# A nanobody against a UPF0033 domain, change by change

A methionine flanked by prolines marks the start of a helix in the target, a UPF0033 domain-containing protein from Gammaproteobacteria. Along that helix, greasy side chains mingle with lysines and glutamines, so a binder meets hydrophobic and polar chemistry side by side.

Target sequence: MEILDLRNLHCPMPILKTKQALQKMNEGEEITVVTTDPHSEIDFKAFLGKTSNQLMKFWVKDGEYFFIIKKING

The binder was a nanobody (VHH) of 123 residues, numbered sequentially along its chain rather than by an antibody scheme.

Starting nanobody: QVQLVESGGGLAKPGGSLRLSCVATGTSIRYALLGWYRQAPGKDRELVAEITSGGTTDYADSVKGRFTISRDDAKNAVYLQMSDLKSEDTAVYYCNILALVYDADDFDVKEYWGQGTRVTVSS

The predicted pose of the binder on its target:
Amino acid sequence: MEILDLRNLHCPMPILKTKQALQKMNEGEEITVVTTDPHSEIDFKAFLGKTSNQLMKFWVKDGEYFFIIKKING
Amino acid sequence: QVQLVESGGGLAKPGGSLRLSCVATGTSIRYALLGWYRQAPGKDRELVAEITSGGTTDYADSVKGRFTISRDDAKNAVYLQMSDLKSEDTAVYYCNILALVYDADDFDVKEYWGQGTRVTVSS
Repeated sequence: MEILDLRNLHCPMPILKTKQALQKMNEGEEITVVTTDPHSEIDFKAFLGKTSNQLMKFWVKDGEYFFIIKKING
Repeated sequence: QVQLVESGGGLAKPGGSLRLSCVATGTSIRYALLGWYRQAPGKDRELVAEITSGGTTDYADSVKGRFTISRDDAKNAVYLQMSDLKSEDTAVYYCNILALVYDADDFDVKEYWGQGTRVTVSS
């Protein structure tokens, strides 16, 4: 499991960096993304909802937003 | 229509300097992820440098300390200052823009590439 650290980045950088990372991944691989932008939950759910990729888990801890995303080829 | 126009390439001697420019039209770079890539003969295209809208930069190990990426959002431009050039820097350099755009009644992540500008470093 790879961690993509996107803390201290503001909209839309977390989305853009996540798309960049997903493009390099094979189907079935998972990545954990961490952000600090408070819009992240809305932004990631909207972004992932337009793709075949699957949000496996989301949680918030100490102002940090965590996403586990599974690559699904669409 | 989006266009990226690179310039500033050419012939340089080892140890020399060049400054690459990329000017975008038809889209704003203000919130985009901007990058420079290069492709040497017989090799895959590789990332050289990138810069976020907030100004955070990242560089390939082979160019750290020698190259500097910068952006000018008012001029809709991204730059690569290349110093201490080496023969292995010889390549076609491409600017890259990754942006979130609204298209019709939907949003999308769009990726744009320039035509490339050739850099040759030889004695």

Every structure and every effect on binding described here was predicted by computer, and none was measured. Each trial changed the parent sequence, meaning the best design so far, and was compared with it. The starting nanobody could not be placed on the target with confidence.

## 1. E50D+L98M

E50D+L98M was predicted to strengthen binding greatly, and the variant became the parent sequence. A well-defined complex appeared. In the binder's CDR2, Asp50 formed a salt bridge with target Lys17 and a hydrogen bond with Gln20. In CDR3, Met98 lay against target Leu16, Lys19 and Gln20.

Aspartate holds its negative charge on a shorter arm than glutamate, while methionine is unbranched and can bend along the carbon stems of lysine and glutamine. Both plausibly suited this helix, but this trial could not divide the credit between them.

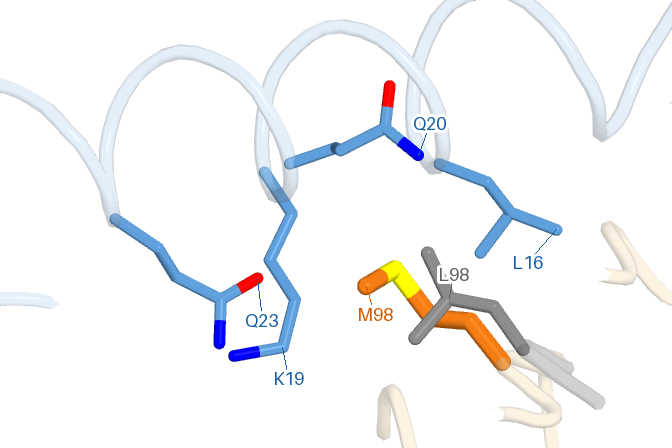
L98M is shown with target Leu16, Lys19, Gln20 and Gln23, with the old side chain in gray, the new one in orange and the target's residues in blue. Each close-up shows one of several predicted models, with close polar atoms joined by dashes; the text goes by what most predictions agree on, which may be fewer bonds.

## 2. D50S

D50S ranked far worse, and the parent sequence was kept. Binder Asp50 had engaged target Lys17 and Gln20, whereas the serine variant had no reliable placement. Serine can form hydrogen bonds, but it is shorter and uncharged, so losing the salt bridge was a likely cause.

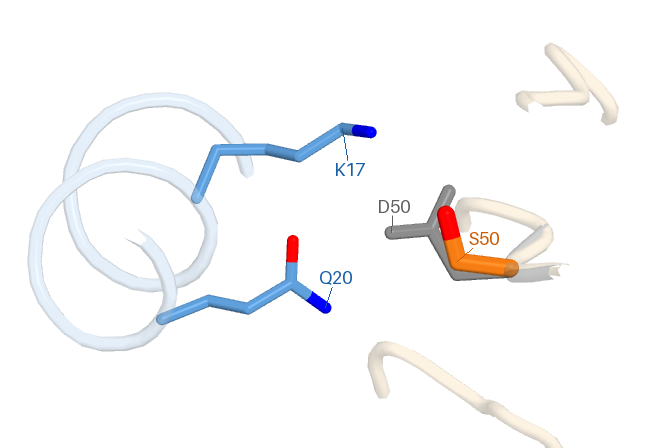
D50S is laid onto the earlier design's pose, beside target Lys17 and Gln20.

## 3. V109I

V109I was computed to be favorable and was carried forward. This CDR3 residue rested against target Leu16, Lys19 and Phe47 both before and after the change. Isoleucine keeps valine's branched shape and adds a carbon, which may have filled this largely hydrophobic patch more snugly.

Contacts also appeared elsewhere. Binder Thr56 met target Leu9, binder Asp58 formed a salt bridge with Lys17, and binder Phe107 leaned against Lys50. The benefit may therefore have come partly from the whole nanobody seating better.

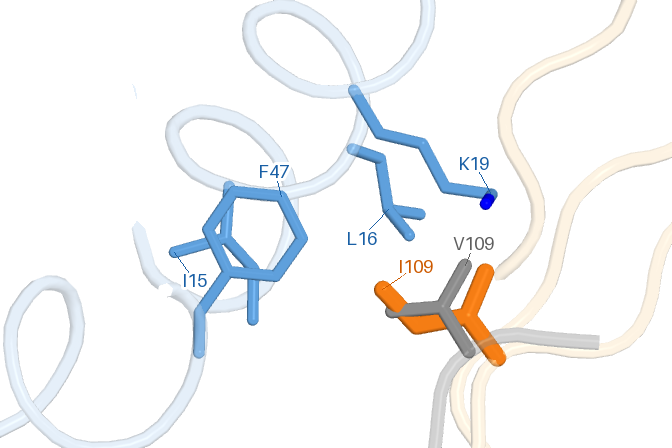
V109I is shown with target Ile15, Leu16, Lys19 and Phe47.

## 4. D50S

D50S, now made alongside Ile109, was again expected to hurt badly and was dropped. The complex once more became uncertain without the bonds from binder Asp50 to target Lys17 and Gln20. Although the parent sequence now also paired Asp58 with Lys17, that acid apparently could not stand in for Asp50.

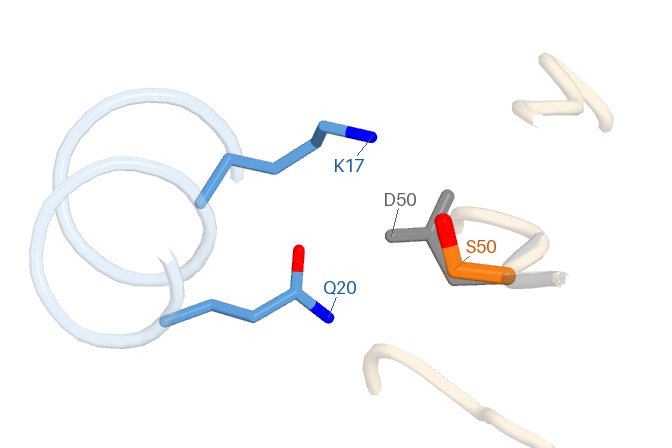
D50S is superimposed on the earlier design's pose, with target Lys17 and Gln20.

## 5. A104S

A104S was computed to be about neutral, so the parent sequence stayed. Neither alanine nor serine at this CDR3 position made lasting contact with the target. The added hydroxyl presumably had little to gain or disturb there.

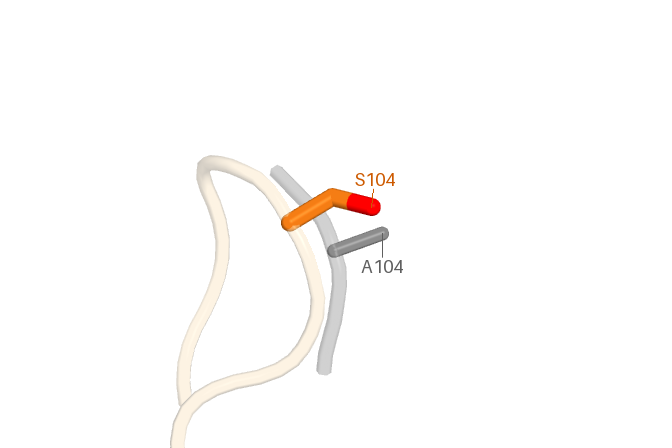
A104S is shown with no target residue near enough to be drawn.

## 6. M98I

M98I was predicted to weaken binding sharply and was not kept. Binder Met98 had spanned target Leu16, Lys19 and Gln20, but isoleucine reached only Leu16. Binder Ile109 picked up target Ile15, while Leu47 lost target Gln20, Thr56 lost Leu9, and Asp58 lost its salt bridge to Lys17.

Isoleucine is hydrophobic too, but it is shorter and branches next to the backbone. That shape probably could not follow methionine's path, and the wider interface shifted.

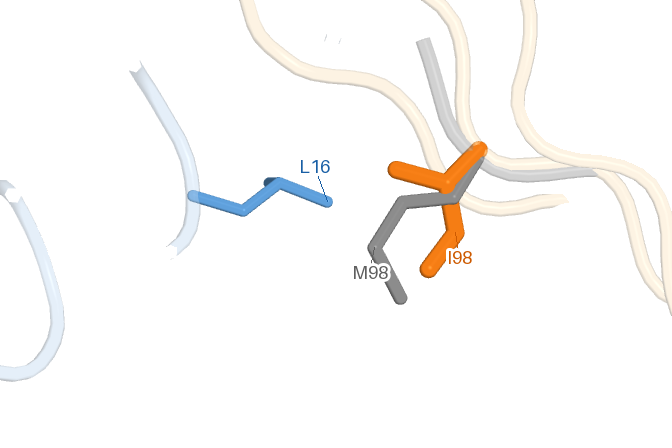
M98I is shown near target Leu16, with the old binder laid onto the new pose.

## 7. M98R

M98R was expected to give a much weaker binder, and methionine stayed. In place of the fit of binder Met98 against target Leu16, Lys19 and Gln20, there was no dependable arrangement at all. Arginine has length and flexibility, but it would bring a positive charge beside a leucine and a lysine. Reach alone seemed insufficient here.

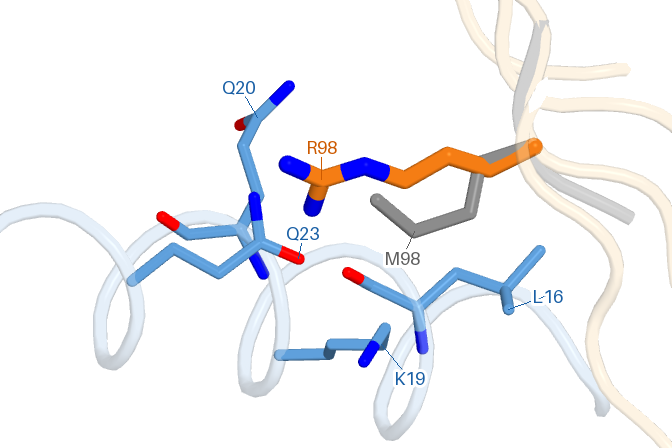
M98R is laid onto the earlier design's pose, with target Leu16, Lys19, Gln20 and Gln23.

## 8. A32D+I109W

A32D+I109W was computed to be strongly unfavorable and was discarded. In the parent sequence, Ala32 of CDR1 only grazed target Met13, while Ile109 nestled against Leu16, Lys19 and Phe47. The variant could not be positioned with confidence.

Tryptophan may have overfilled the space that valine and isoleucine had occupied, or aspartate may have been ill suited to a spot near methionine. Neither change was tested alone.

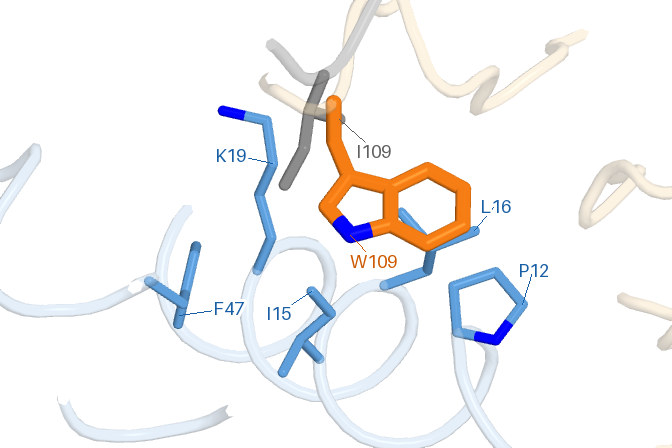
I109W is overlaid on the earlier design's pose, among target Pro12, Ile15, Leu16, Lys19 and Phe47.

## 9. S53V

S53V ranked worse, leaving the parent sequence in place. Binder Ser53, in CDR2, had only brushed target Met13, and valine made fuller contact with it. The contacts did not explain the decline, since a hydrophobic side chain against methionine would ordinarily look attractive. Serine may simply have suited the binder's own loop better.

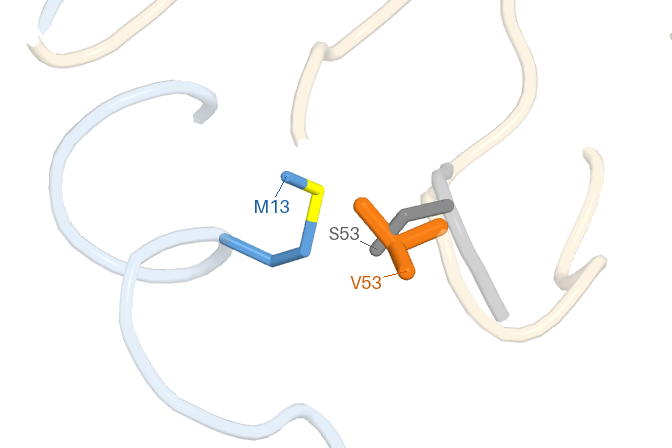
S53V is shown beside target Met13.

## 10. E111L

E111L was predicted to weaken binding severely and was set aside. Binder Glu111, in CDR3, had formed a hydrogen bond with target Gln23, and with leucine the nanobody had no convincing position. Leucine's side chain cannot make that bond. The change also removed a negative charge near target Lys19, which may have added to the cost.

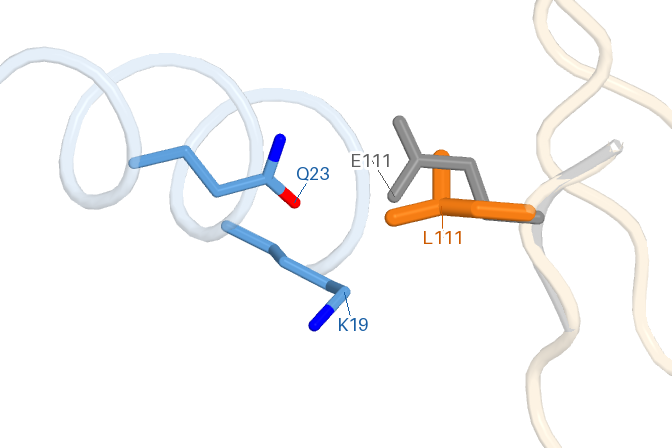
E111L is laid onto the earlier design's pose, near target Lys19 and Gln23.

## 11. D50E

D50E, a return to the starting residue, ranked far worse, so Asp50 was retained. Glutamate still made the salt bridge with target Lys17 and the hydrogen bond with Gln20, but its surroundings changed. Binder Tyr37 gained a hydrogen bond to Gln20, and Ile109 met target Ile15. Meanwhile binder Leu47, Thr56 and Asp58 lost their contacts with target Gln20, Leu9 and Lys17, respectively.

The longer side chain probably kept its partners only by displacing its neighbors. With the charge unchanged, this trial pointed to length as important at position 50.

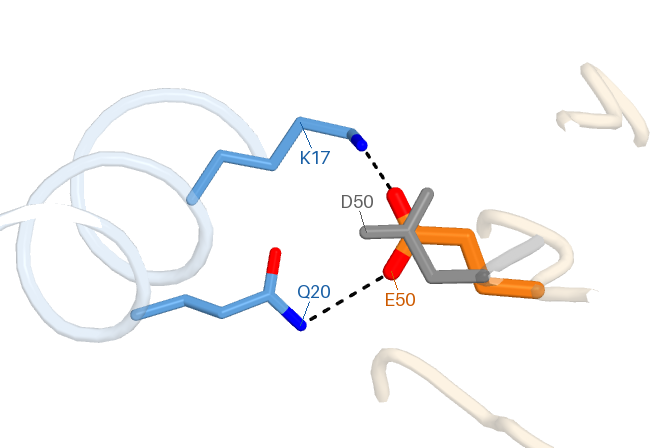
D50E is shown with target Lys17 and Gln20.

## 12. F107W

F107W was expected to help, and the variant became the parent sequence. Binder Phe107, in CDR3, had lain against target Ala46, Phe47 and Lys50, with a backbone hydrogen bond to Lys50. Tryptophan preserved all of this and extended to Ile15, which binder Ile109 now touched as well.

The larger ring system probably covered more of the hydrophobic surface between the target's helices. The contact between Ile109 and Ile15 was a less persuasive explanation alone, because it had also appeared with M98I and D50E.

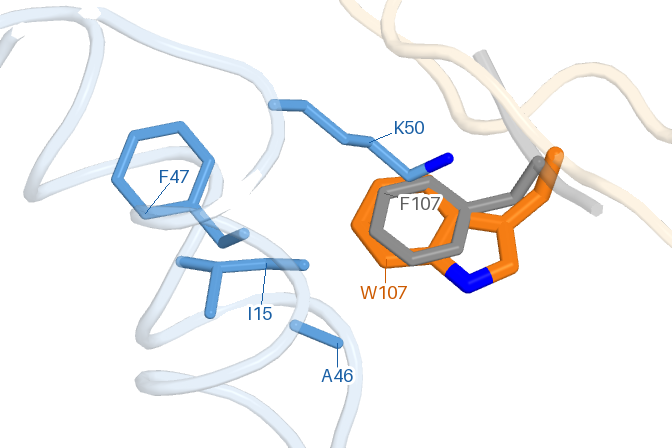
F107W is shown with target Ile15, Ala46, Phe47 and Lys50.

## 13. M98F+A99L

M98F+A99L was computed to be unfavorable and was not adopted. Phenylalanine kept methionine's contacts with target Leu16, Lys19 and Gln20, and binder Leu99 only skimmed Leu16, as alanine had. In CDR1, binder Leu33 lost target Met13 and gained Gln20.

The extra bulk thus found no new partners and may have nudged the neighboring loop. The contacts did not reveal which change was responsible.

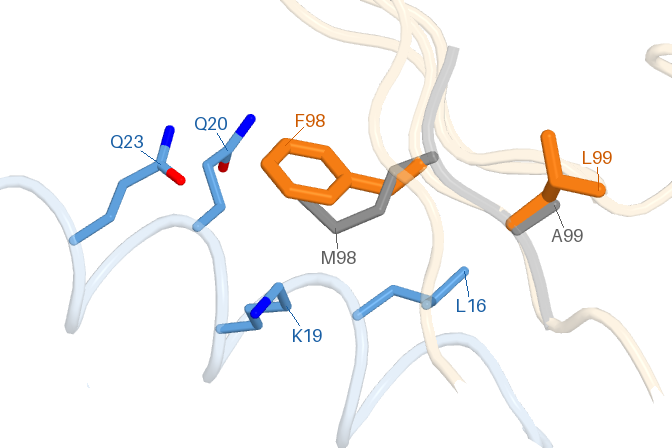
M98F+A99L is shown with target Leu16, Lys19, Gln20 and Gln23.

## 14. D50E+L100A

D50E+L100A was expected to give a far weaker binder, and the parent sequence stood. Binder Glu50 again kept the bonds to target Lys17 and Gln20, and Ala100 in CDR3 still touched target Pro12, as leucine had. Binder Tyr31 gained contact with Pro12, but Asp58 lost its salt bridge to Lys17 and Met98 lost Gln20.

D50E alone had already been very costly and had broken the same salt bridge. It could plausibly account for this result, leaving the effect of L100A unknown.

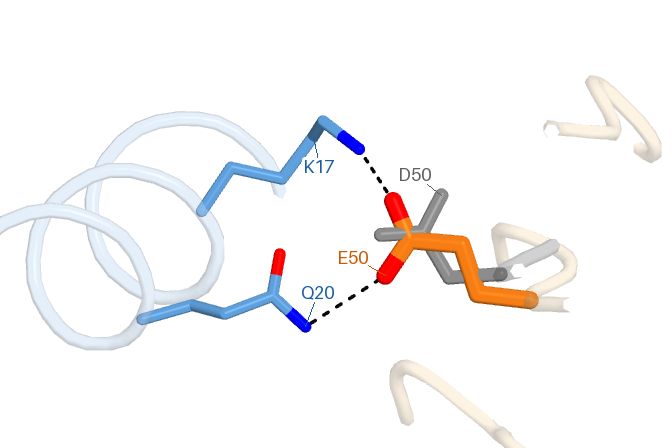
D50E is drawn beside target Lys17 and Gln20.

## 15. D50L+L100H

D50L+L100H ranked far worse and was rejected. The nanobody adopted a different pose, in which Leu50 had no persistent target contact to replace the bonds to Lys17 and Gln20. Binder position 100 left target Pro12, and its histidine lay against Met1, Ile3 and Thr32, forming a hydrogen bond with the threonine.

These new contacts belonged to a poorer pose and were no evidence in favor of histidine. Losing the acid at position 50 was a likely cause, though L100H may have contributed.

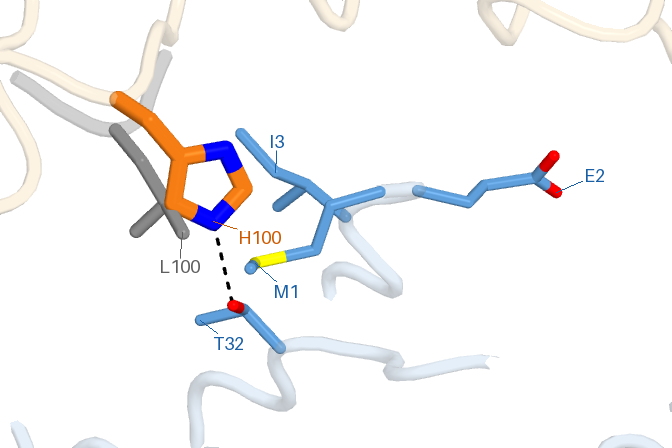
L100H is shown with target Met1, Glu2, Ile3 and Thr32, with the old binder laid onto the new pose.

## 16. S53L

S53L was predicted to weaken binding, so serine remained. Like serine, binder Leu53 made only glancing contact with target Met13, and the contacts offered no explanation. Together with S53V, the result suggested that this position preferred a small polar residue to a larger hydrophobic one.

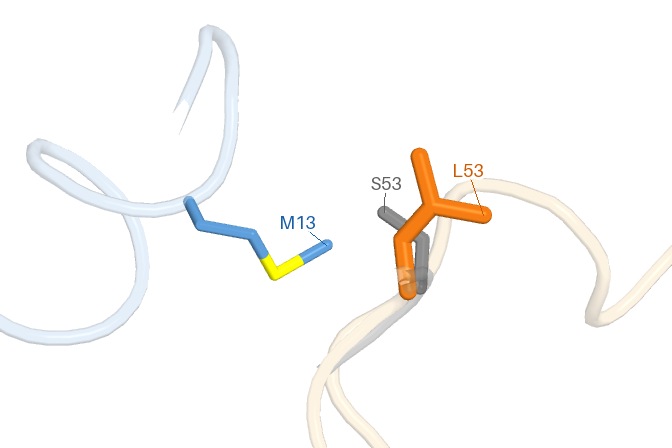
S53L is shown next to target Met13.

## 17. L33Y+D50G

L33Y+D50G was computed to be highly unfavorable and was not carried forward. Binder Leu33 had fitted against target Met13, Leu16 and Lys17, while Asp50 bonded to Lys17 and Gln20. The variant had no trustworthy placement.

Glycine removed the acid entirely, and tyrosine may have crowded the helix. Since D50S alone had been enough to unsettle the complex, tyrosine could not be judged separately.

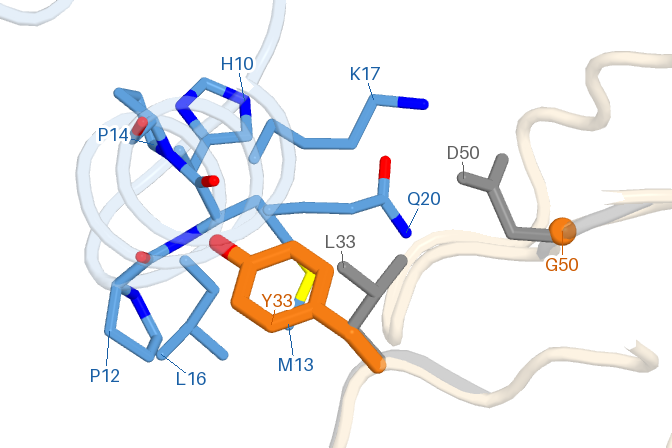
L33Y+D50G is laid onto the earlier design's pose, with target His10, Pro12, Met13, Pro14, Leu16, Lys17 and Gln20.

## The resulting design

The best design came from trial 12 and carried E50D+L98M+F107W+V109I. It ranked far better than the starting nanobody, and its interface was predicted with confidence.

Final sequence: QVQLVESGGGLAKPGGSLRLSCVATGTSIRYALLGWYRQAPGKDRELVADITSGGTTDYADSVKGRFTISRDDAKNAVYLQMSDLKSEDTAVYYCNIMALVYDADDWDIKEYWGQGTRVTVSS

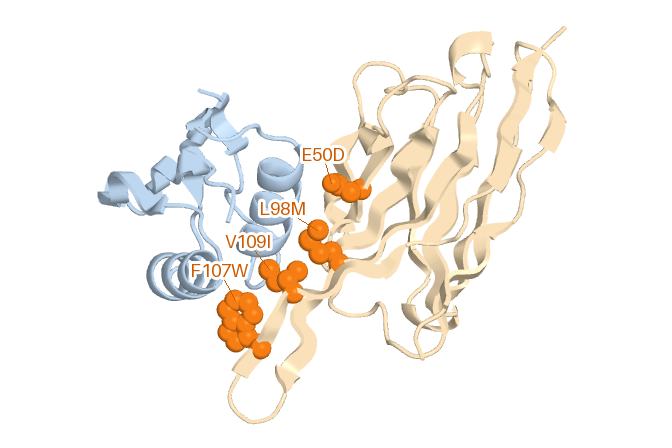
The whole final complex is shown with the target in pale blue, the binder in pale orange and the side chains that differ from the start as orange spheres.

## What this target wants from a binder

The predictions favored a short acid at binder position 50, facing target Lys17 and Gln20, with Asp58 also pairing with Lys17. They favored hydrophobic side chains of particular shapes in CDR3: flexible methionine at 98 across target Leu16, Lys19 and Gln20; isoleucine at 109 against Ile15, Leu16, Lys19 and Phe47; and broad tryptophan at 107 over Ile15, Ala46, Phe47 and Lys50. Glutamate at 111 was preferred to leucine, although its hydrogen bond to target Gln23 was not among the final design's main contacts.

Around this core, binder Leu33 and Thr52 met target Met13, Leu47 met Gln20, Thr56 met Leu9, Leu100 met Pro12, and Asp106 formed a salt bridge with Lys50. None of these binder residues was changed alone, so their individual importance remained open.

The predictions argued against lengthening or neutralizing Asp50, placing isoleucine or arginine at 98, and making position 53 hydrophobic. Extra bulk at 33, 98 or 99, and tryptophan at 109, appeared only in paired changes that ranked worse, and so deserved caution. Overall, the predictions favored an acid of exactly matched length beside closely fitted hydrophobic side chains, with added size where there was target surface for it to cover.